The starting design is a nanobody set against a largely helical face of its target, a ribonuclease from an unclassified Candidatus Omnitrophota bacterium.

Target sequence: MIVGVDEAGRGPLAGCVVACALYIKDKRKIINPELPKISSDYGYFRGSGKLIVKDSKKLSPLQREITFEQFRENTVFSVGLATPKEIDRLNILKATFVAFERAIAGLLKSYPRLKRADFIIDGNRFSTNIPIKYQCVVKADESVLEAAFASIVAKLFRDYLMGVADMCFPEWDFMKHKGYPTQEHIDIIEKYSLCPLHRRSFAPCHPEKGHTTNQRR

Starting nanobody: DVQLVESGGGLVNPGGSLRLSCAASGRTVSDLAVGWFRQAPGKEREFVVAIAWQDLIYDAVSLEGRFTISRDNAKNTVYLQINSLRPEDTAVYYCASKVNGPLNGPLSEANFDYWGQGTLVTVSS

The two are predicted to dock like this:
């Protein structure tokens, strides 16, 4: 039994880091068994159409949704997150570990037999007091199918949460940049300063730059 | 579809407390993002606070510590607790929800999809 663990949102200036822990119930239902090598371009074929499962960073929003719909019933997963305040208090590395632990703990609460699984953590660092067997694999989302699916789920959840953020704080246009440090986002921060979702420990959100926390009037 | 009904508004003294309720039907509140907005006389509607999946809170005024959102899944209801009420909190309070939860379709470009009729909170001066 393999559980893949990955996150989305380490780089943004705003919003949560989101993690997913995911198990595939029946790998025989994955179409394209002749491409077992995991690369930057996966295949997940369905019907007469051809659907390629890629690294979540390379898929369009619609491709991620279509891919998720094809695997959701054949998987069990849990999502965990760490908030901007937790990121500022801990730092991004430790907050990512907290998000991983929350995802893993939620999965084990719902599916206790997975405590015997091998956990593949995307990246080069993780530590936890959760009594699991784990290893870190750099770019696991490119080499381990469970981690690739976990990366898609984490990105979909984070994009959903940034969509809610856009509705709550429309001045910052989170739907477009998802909180990433694009020139547009930086220009908006210079114009409107920060919203409550900004990670104040990240440059350019640092308090020494004189920013205030604002909301729509 | 989703229907939202606010209740709990009324006249209160400054410094008092009030709990507003947003009862949902048609969908389970644990699958929704639910937000509170308010509109004071002569002003535009403004965002107050929202709760989303896994009790993630989006908070416009939490720095004051007076507005707290919570969810009761058994009653399918979202609450807004308002403490230390001030005259400037006088407004019609609306709850709203986004239909699409995590992982169920494209991200909406629109604001919240469903709105209650509102409940009036009046803080005496």
């Amino acid at each position: 039994m393999i559980v893949g663990v990955d996150e989305a949102g380490r780089g943004p200036l705003a919003g949560c880091v989101v993690a997913c822990a995911l198990y595939i119930k029946d790998k025989r239902k994955i179409i394209n068994p002749e491409l077992p090598k995991i690369s930057s371009d996966y295949g997940y074929f369905r019907g007469s159409g051809k659907l390629i499962v890629k690294d979540s960073k390379k898929l369009s929003p619609l491709q991620r949704e279509i891919t998720f719909e094809q695997f959701r019933e054949n998987t069990v997963f849990s999502v965990g997150l760490a908030t901007p305040k937790e990121i500022d208090r801990l730092n991004i590395l430790k907050a990512t570990f907290v998000a991983f632990e929350r995802a893993i703990a939620g999965l084990l609460k719902s599916y206790p037999r997975l405590k015997r699984a091998d956990f593949i953590i995307d990246g080069n660092r993780f530590s936890t007091n959760i009594p699991i067997k784990y290893q870190c694999v750099v770019k696991a989302d490119e080499s381990v199918l469970e981690a690739a699916f976990a990366s898609i789920v984490a990105k979909l959840f984070r994009d959903y949460l940034m969509g809610v953020a856009d509705m709550c704080f429309p001045e910052w246009d989170f739907m477009k940049h998802k909180g990433y440090p694009t020139q547009e986002h930086i220009d908006i921060i210079e114009k409107y300063s920060l919203c409550p979702l900004h990670r104040r420990s990240f440059a350019p959100c640092h308090p020494e730059k004189g920013h205030t926390t604002n909301q729509r009037r | 579809d989703v229907q939202l009904v606010e209740s709990g508004g009324g006249l209160v003294n400054p410094g008092g407390s009030l709990r507003l309720s947003c009862a949902a039907s048609g969908r389970t509140v644990s699958d929704l993002a639910v937000g509170w907005f308010r509109q004071a006389p002569g002003k535009e509607r403004e965002f107050v606070v929202a709760i989303a999946w896994q009790d993630l809170i989006y908070d416009a005024v939490s720095l004051e510590g007076r507005f707290t959102i919570s969810r009761d899944n058994a009653k399918n209801t979202v609450y807004l607790q308002i403490n230390s009420l001030r005259p400037e909190d006088t407004a019609v309070y609306y709850c709203a929800s986004k239909v699409n939860g995590p992982l169920n379709g494209p991200l909406s470009e629109a604001n919240f999809d469903y709105w209650g009729q509102g409940t009036l909170v009046t803080v005496s001066s």

Numbering runs sequentially along each chain, not by an antibody scheme, and residues are the binder's unless called the target's. In CDR2, W53, L56 and Y58 cover a hydrophobic stretch that includes target V79, F157, L161 and V164. In CDR3, K98, P102 and L107 gather around target Y160. Every complex here is a computed model, and every binding outcome is a prediction, not a measurement.

Each round mutates the reference, the best design so far.

## Round 1: W53N/K98V

Is W53N/K98V a poorer binder than the starting design?

Prediction: Yes, far poorer. In the reference, W53 lies against target V79 and F157, and K98 against target Y160 and M167. The variant cannot be placed reliably. Shortening both side chains plausibly removes needed packing, but their effects cannot be separated.

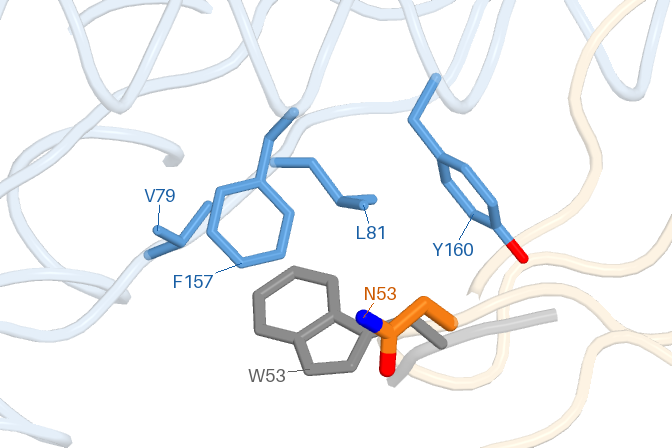
W53N on the earlier pose, with the old side chain gray, the new one orange, and target V79, L81, F157 and Y160 blue. These views use one predicted model apiece and draw its polar contacts as dashes; the description keeps to bonds found in a majority of the models.

## Round 2: G105R

Does G105R enhance affinity, reduce it or leave it alone?

Prediction: It reduces affinity greatly. G105 has no stable contact to lose, yet the variant finds no convincing pose. Perhaps the loop needs glycine's flexibility or small size.

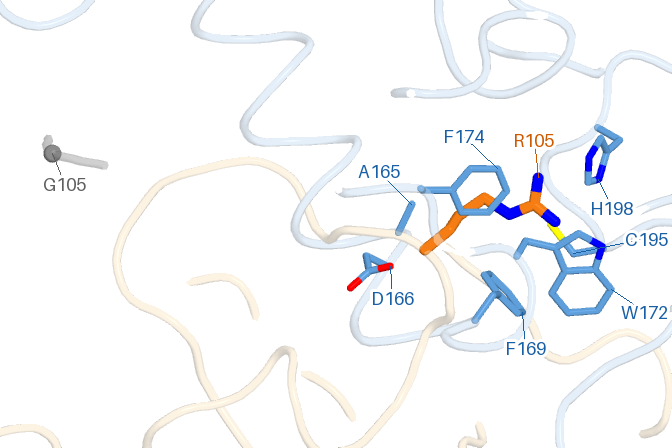
G105R on the earlier pose, near target D166, F169 and W172.

## Round 3: P102H/L107H

Is P102H/L107H bad news for binding?

Prediction: Yes, binding suffers badly. Both original residues rest on target Y160, and P102 also meets target F157. Polar histidines may suit this aromatic patch poorly, though no trustworthy pose shows how.

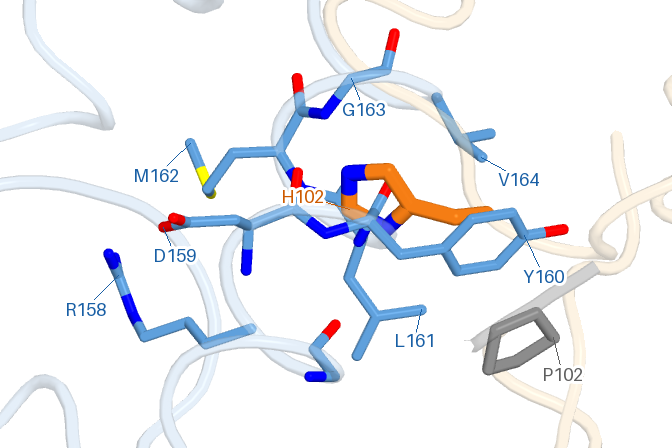
P102H on the earlier pose, beside target F157 and Y160.

## Round 4: W53F/N100W

Does W53F/N100W make a poorer binder than the reference?

Prediction: Yes, a poorer one. F53 retains target V79 and F157, while W100 turns a glancing touch on target Y160 into packing on both Y160 and F157. P102 trades target Y160 for F68, and F37 replaces K98 on target M167. The bulky tryptophan may displace its neighbours, but neither mutation is isolated.

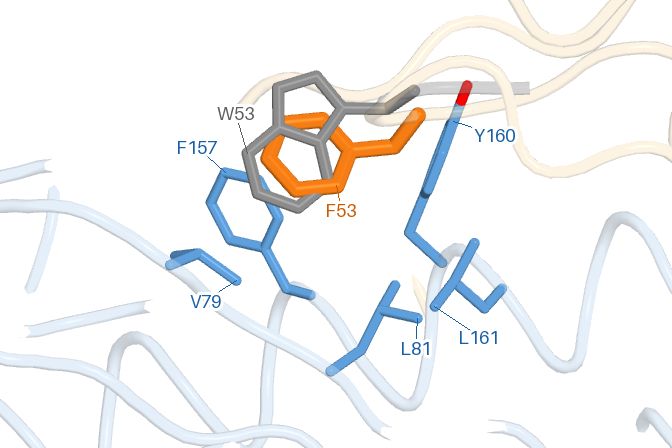
W53F among target V79, L81 and F157.

## Round 5: A33Y/P102A

Is A33Y/P102A affinity-enhancing, affinity-reducing or neutral?

Prediction: Strongly affinity-reducing. A33 originally sits against target V164, and P102 against target F157 and Y160. The variant's placement is uncertain. Tyrosine could crowd the first site, or losing proline could slacken CDR3.

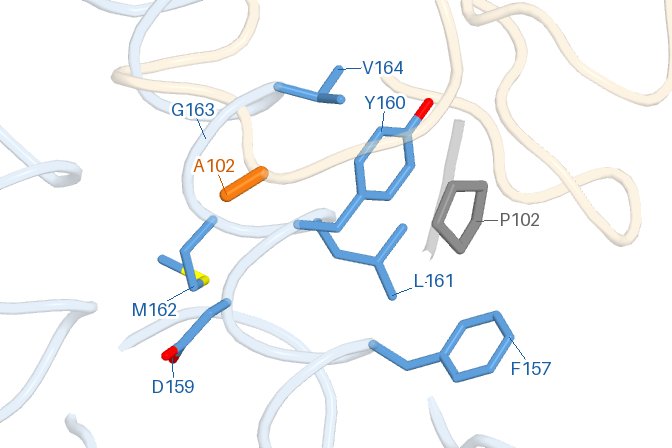
P102A on the earlier pose, near target F157, Y160 and V164.

## Round 6: L56T/S108Y

Does L56T/S108Y spell trouble for binding?

Prediction: Yes, serious trouble. L56 nestles against target C16 and L161, whereas S108 only grazes target M175. With no dependable pose for the variant, lost hydrophobic packing and added bulk both remain possible causes.

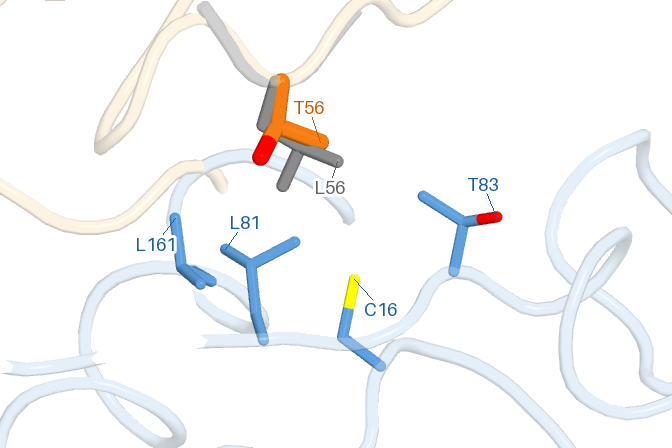
L56T on the earlier pose, facing target C16, L81, T83 and L161.

## Round 7: E109D

Is the E109D variant a poorer binder than the reference?

Prediction: No, it is a better binder. Neither acidic side chain holds a steady contact with the target, and K98 loses its packing on target M167, so the contacts do not explain the gain. E109D is carried forward.

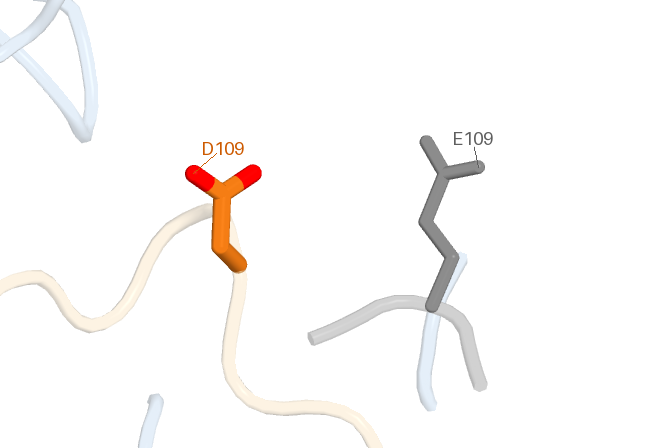
E109D, with the old binder laid onto the new pose and no target residue close enough to draw.

## Round 8: N100Y/P102Y

Does affinity rise, fall or hold with N100Y/P102Y?

Prediction: It falls steeply. In the reference, N100 brushes target Y160, and P102 rests on target F157 and Y160. The variant has no reliable pose, possibly because two large rings overfill this turn.

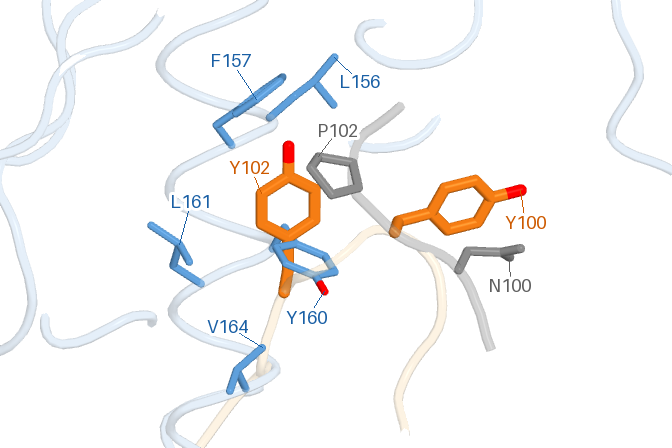
N100Y/P102Y on the earlier pose, beside target L156, F157 and Y160.

## Round 9: G105F/S108D

Frankly, does G105F/S108D hurt binding?

Prediction: Yes, severely. In this reference, G105 skims target E65 and S108 shares a backbone hydrogen bond with it. The variant settles nowhere convincingly. Aspartate might repel that glutamate, and replacing glycine may again strain the loop.

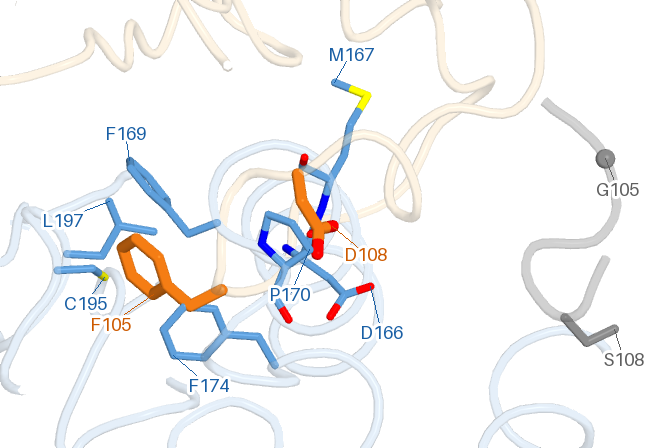
G105F/S108D on the earlier pose, near target D166, M167 and F169.

## Round 10: P106S/D113T

Does P106S/D113T bind less well than the reference?

Prediction: No, it binds better. S106 only grazes target E65, as proline does, while T113 makes a faint contact with target M167 that aspartate lacks. Such small changes explain little, though a freer loop or one less charge might help. Both mutations join the reference.

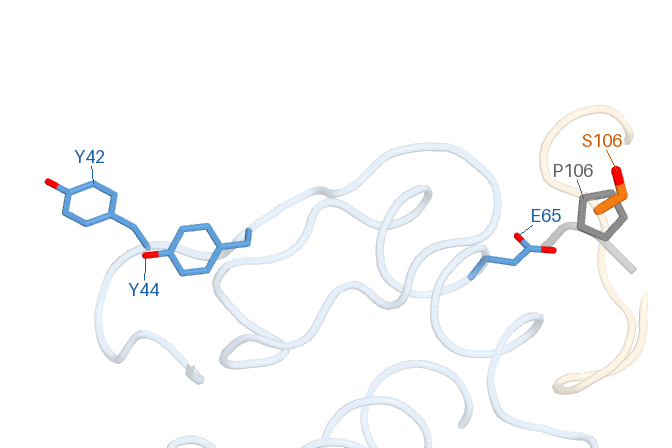
P106S near target Y42, Y44 and E65.

## Round 11: Y58A/N100L

Where does Y58A/N100L belong: affinity-enhancing, affinity-reducing or neutral?

Prediction: Affinity-reducing, by a wide margin. Y58 hydrogen-bonds to the backbone of target L161 and packs against target V164, A165, C168 and L197. N100 has a backbone hydrogen bond with target Y160. The variant lacks a credible pose. Losing tyrosine's ring and hydroxyl is a likely cause, although N100L may contribute.

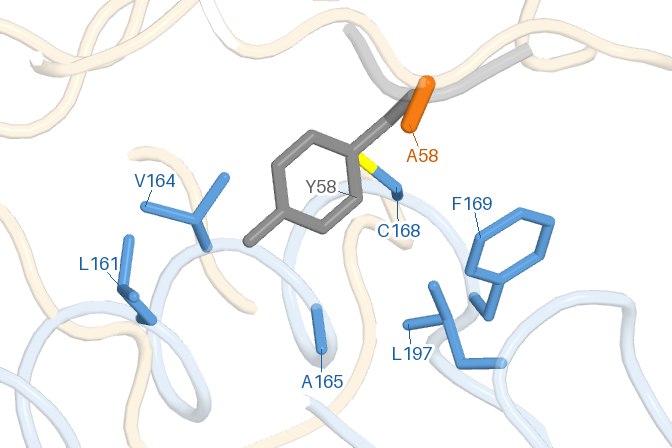
Y58A on the earlier pose, among target L161, V164, A165, C168 and L197.

## Round 12: G101L

Is G101L bad news at this interface?

Prediction: Yes, binding suffers. Glycine's light touch on target Y160 gives way to leucine packing on target E65. L56 also gains target L81, and N100 gains packing and a hydrogen bond with target Y160. The added contacts do not explain the decline, which may reflect a cost in loop shape.

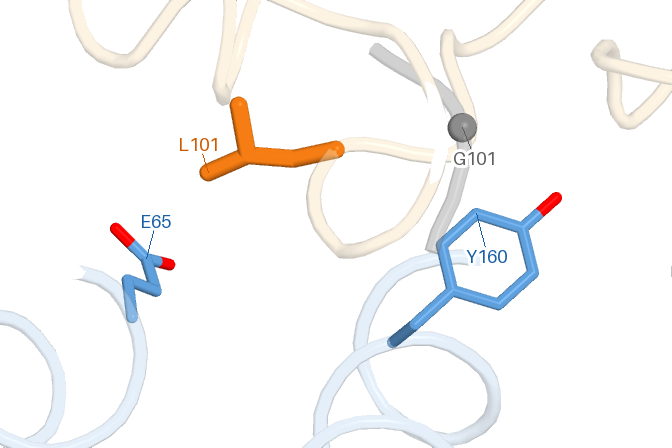
G101L with target E65 and Y160.

## Round 13: N100F

Is N100F a poorer binder than the reference?

Prediction: No, a roughly equivalent one. Position 100 exchanges its backbone hydrogen bond with target Y160 for packing on target F157 and Y160. P102 gains target L156, while L103 loses target F77. These trades may cancel, and the reference stays unchanged.

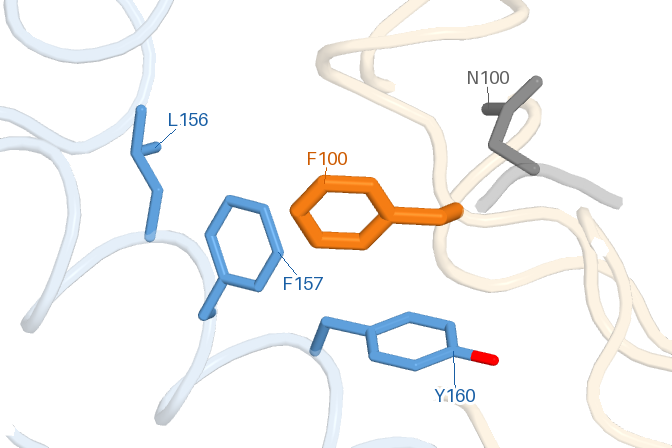
N100F beside target L156, F157 and Y160.

## Round 14: D31P/L107F

Does D31P/L107F raise, lower or preserve affinity?

Prediction: It lowers affinity sharply. D31 brushes target Y160 and L107 leans on target E65, but neither replacement keeps a steady contact. The pose shifts, parting V61 from target P196 and L103 from target F77. Either a stiffened CDR1 or a bulkier CDR3 could be responsible.

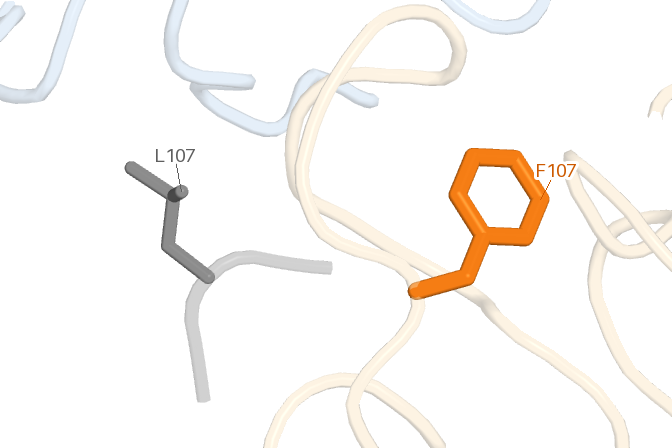
L107F, with the old binder laid onto the new pose and no target residue within drawing range.

## Round 15: W53F/N100F

Is W53F/N100F bad for binding?

Prediction: No, good news: binding rises. F53 keeps tryptophan's partners, target V79 and F157. F100 gives up the backbone hydrogen bond with target Y160 and merely grazes it. That tyrosine gains packing from A33 and a backbone hydrogen bond with K98, while L56 gains target L81 and L103 loses target F77.

Since N100F alone is predicted to be neutral, W53F appears to make the difference, perhaps by letting the binder seat more snugly. Its poorer showing with N100W in round 4 suggests that context matters. Both mutations are carried forward.

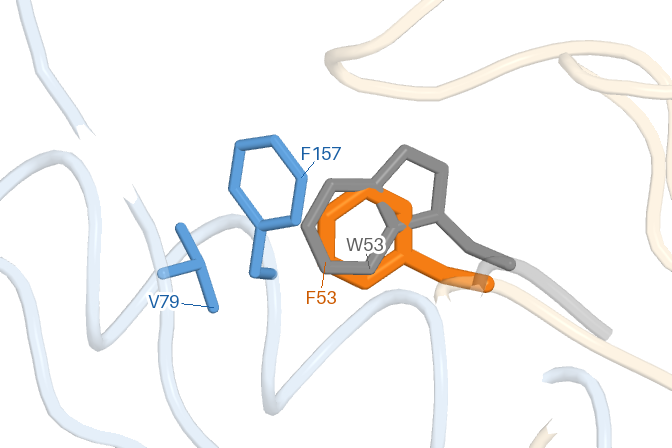
W53F against target V79 and F157.

## Round 16: P102M

Does P102M give a poorer binder than the reference?

Prediction: Yes, a poorer binder. Methionine keeps proline's packing on target F68, L156 and F157 but loses the backbone hydrogen bond with target R72, and F53 slips off target V79. Proline's value may lie in shaping the backbone as well as filling space.

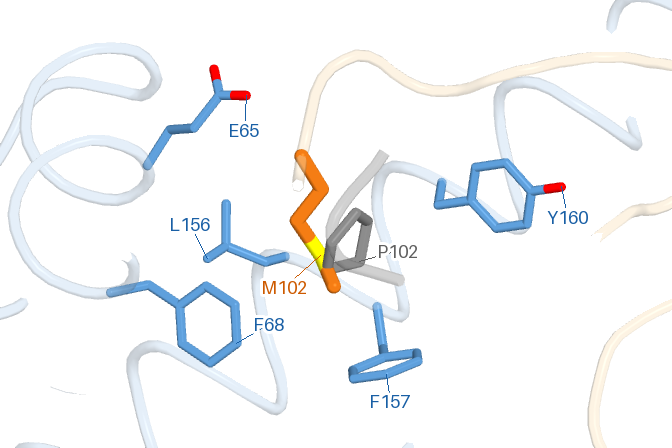
P102M among target F68, L156 and F157.

## Round 17: Y58V/L107R

Is Y58V/L107R enhancing, reducing or neutral for affinity?

Prediction: Heavily reducing. V58 reaches target F169 and L197 but lacks tyrosine's hydrogen bond to target L161 and its packing on target V164, A165 and C168. R107 loses leucine's hold on target E65 and I66, forming no steady salt bridge in return. P102 also loses target R72 and L156. Either mutation could account for the drop.

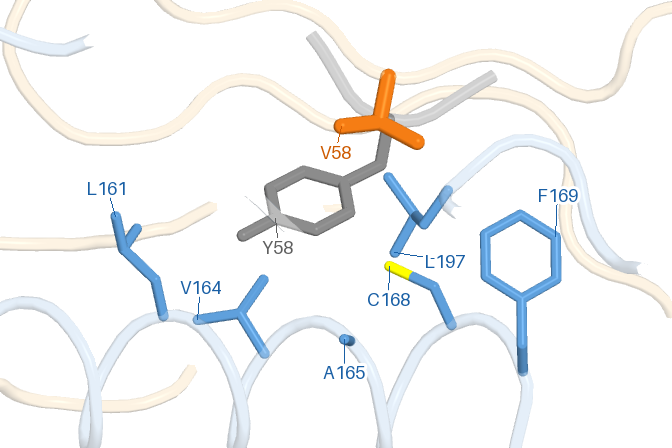
Y58V with target L161, V164, C168, F169 and L197.

## What this target wants

The best design carries W53F/N100F/P106S/E109D/D113T. It has a confidently modelled interface and is predicted to bind far better than the start.

Final sequence: DVQLVESGGGLVNPGGSLRLSCAASGRTVSDLAVGWFRQAPGKEREFVVAIAFQDLIYDAVSLEGRFTISRDNAKNTVYLQINSLRPEDTAVYYCASKVFGPLNGSLSDANFTYWGQGTLVTVSS

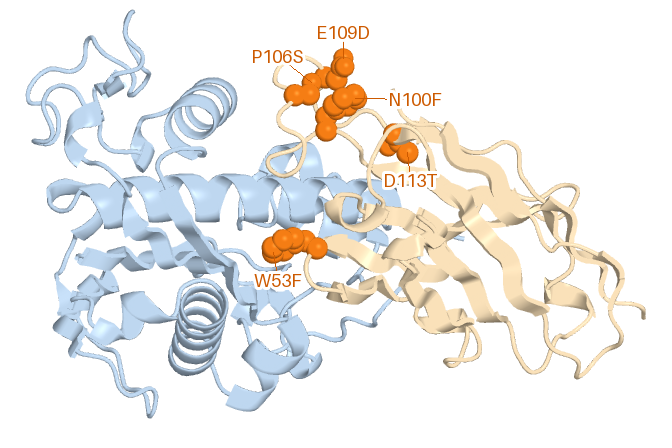
The whole final complex, with the target pale blue, the binder pale orange and side chains that differ from the start as orange spheres.

The predictions favor a hydrophobic CDR2: phenylalanine at 53 against target V79 and F157, leucine at 56 against target C16, L81 and L161, and tyrosine at 58, which both packs on the helix and bonds to its backbone. A33 and K98 engage target Y160 and V164, while framework F37 and F47 extend the interface over target M167, C168 and F169.

In CDR3, they favor proline at 102 against target F68, L156 and F157, leucine at 107 against target E65 and I66, and glycines at 101 and 105. They also favor D109 and the S106/T113 pair, for unclear reasons, and accept phenylalanine at 100.

They discourage bulky replacements for those glycines and every tested substitute for P102. Variants that shrink Y58, replace L107 or put small polar residues at 53 or 56 also fare badly, though that evidence comes from paired mutations. Extra contacts alone do not ensure better predicted binding.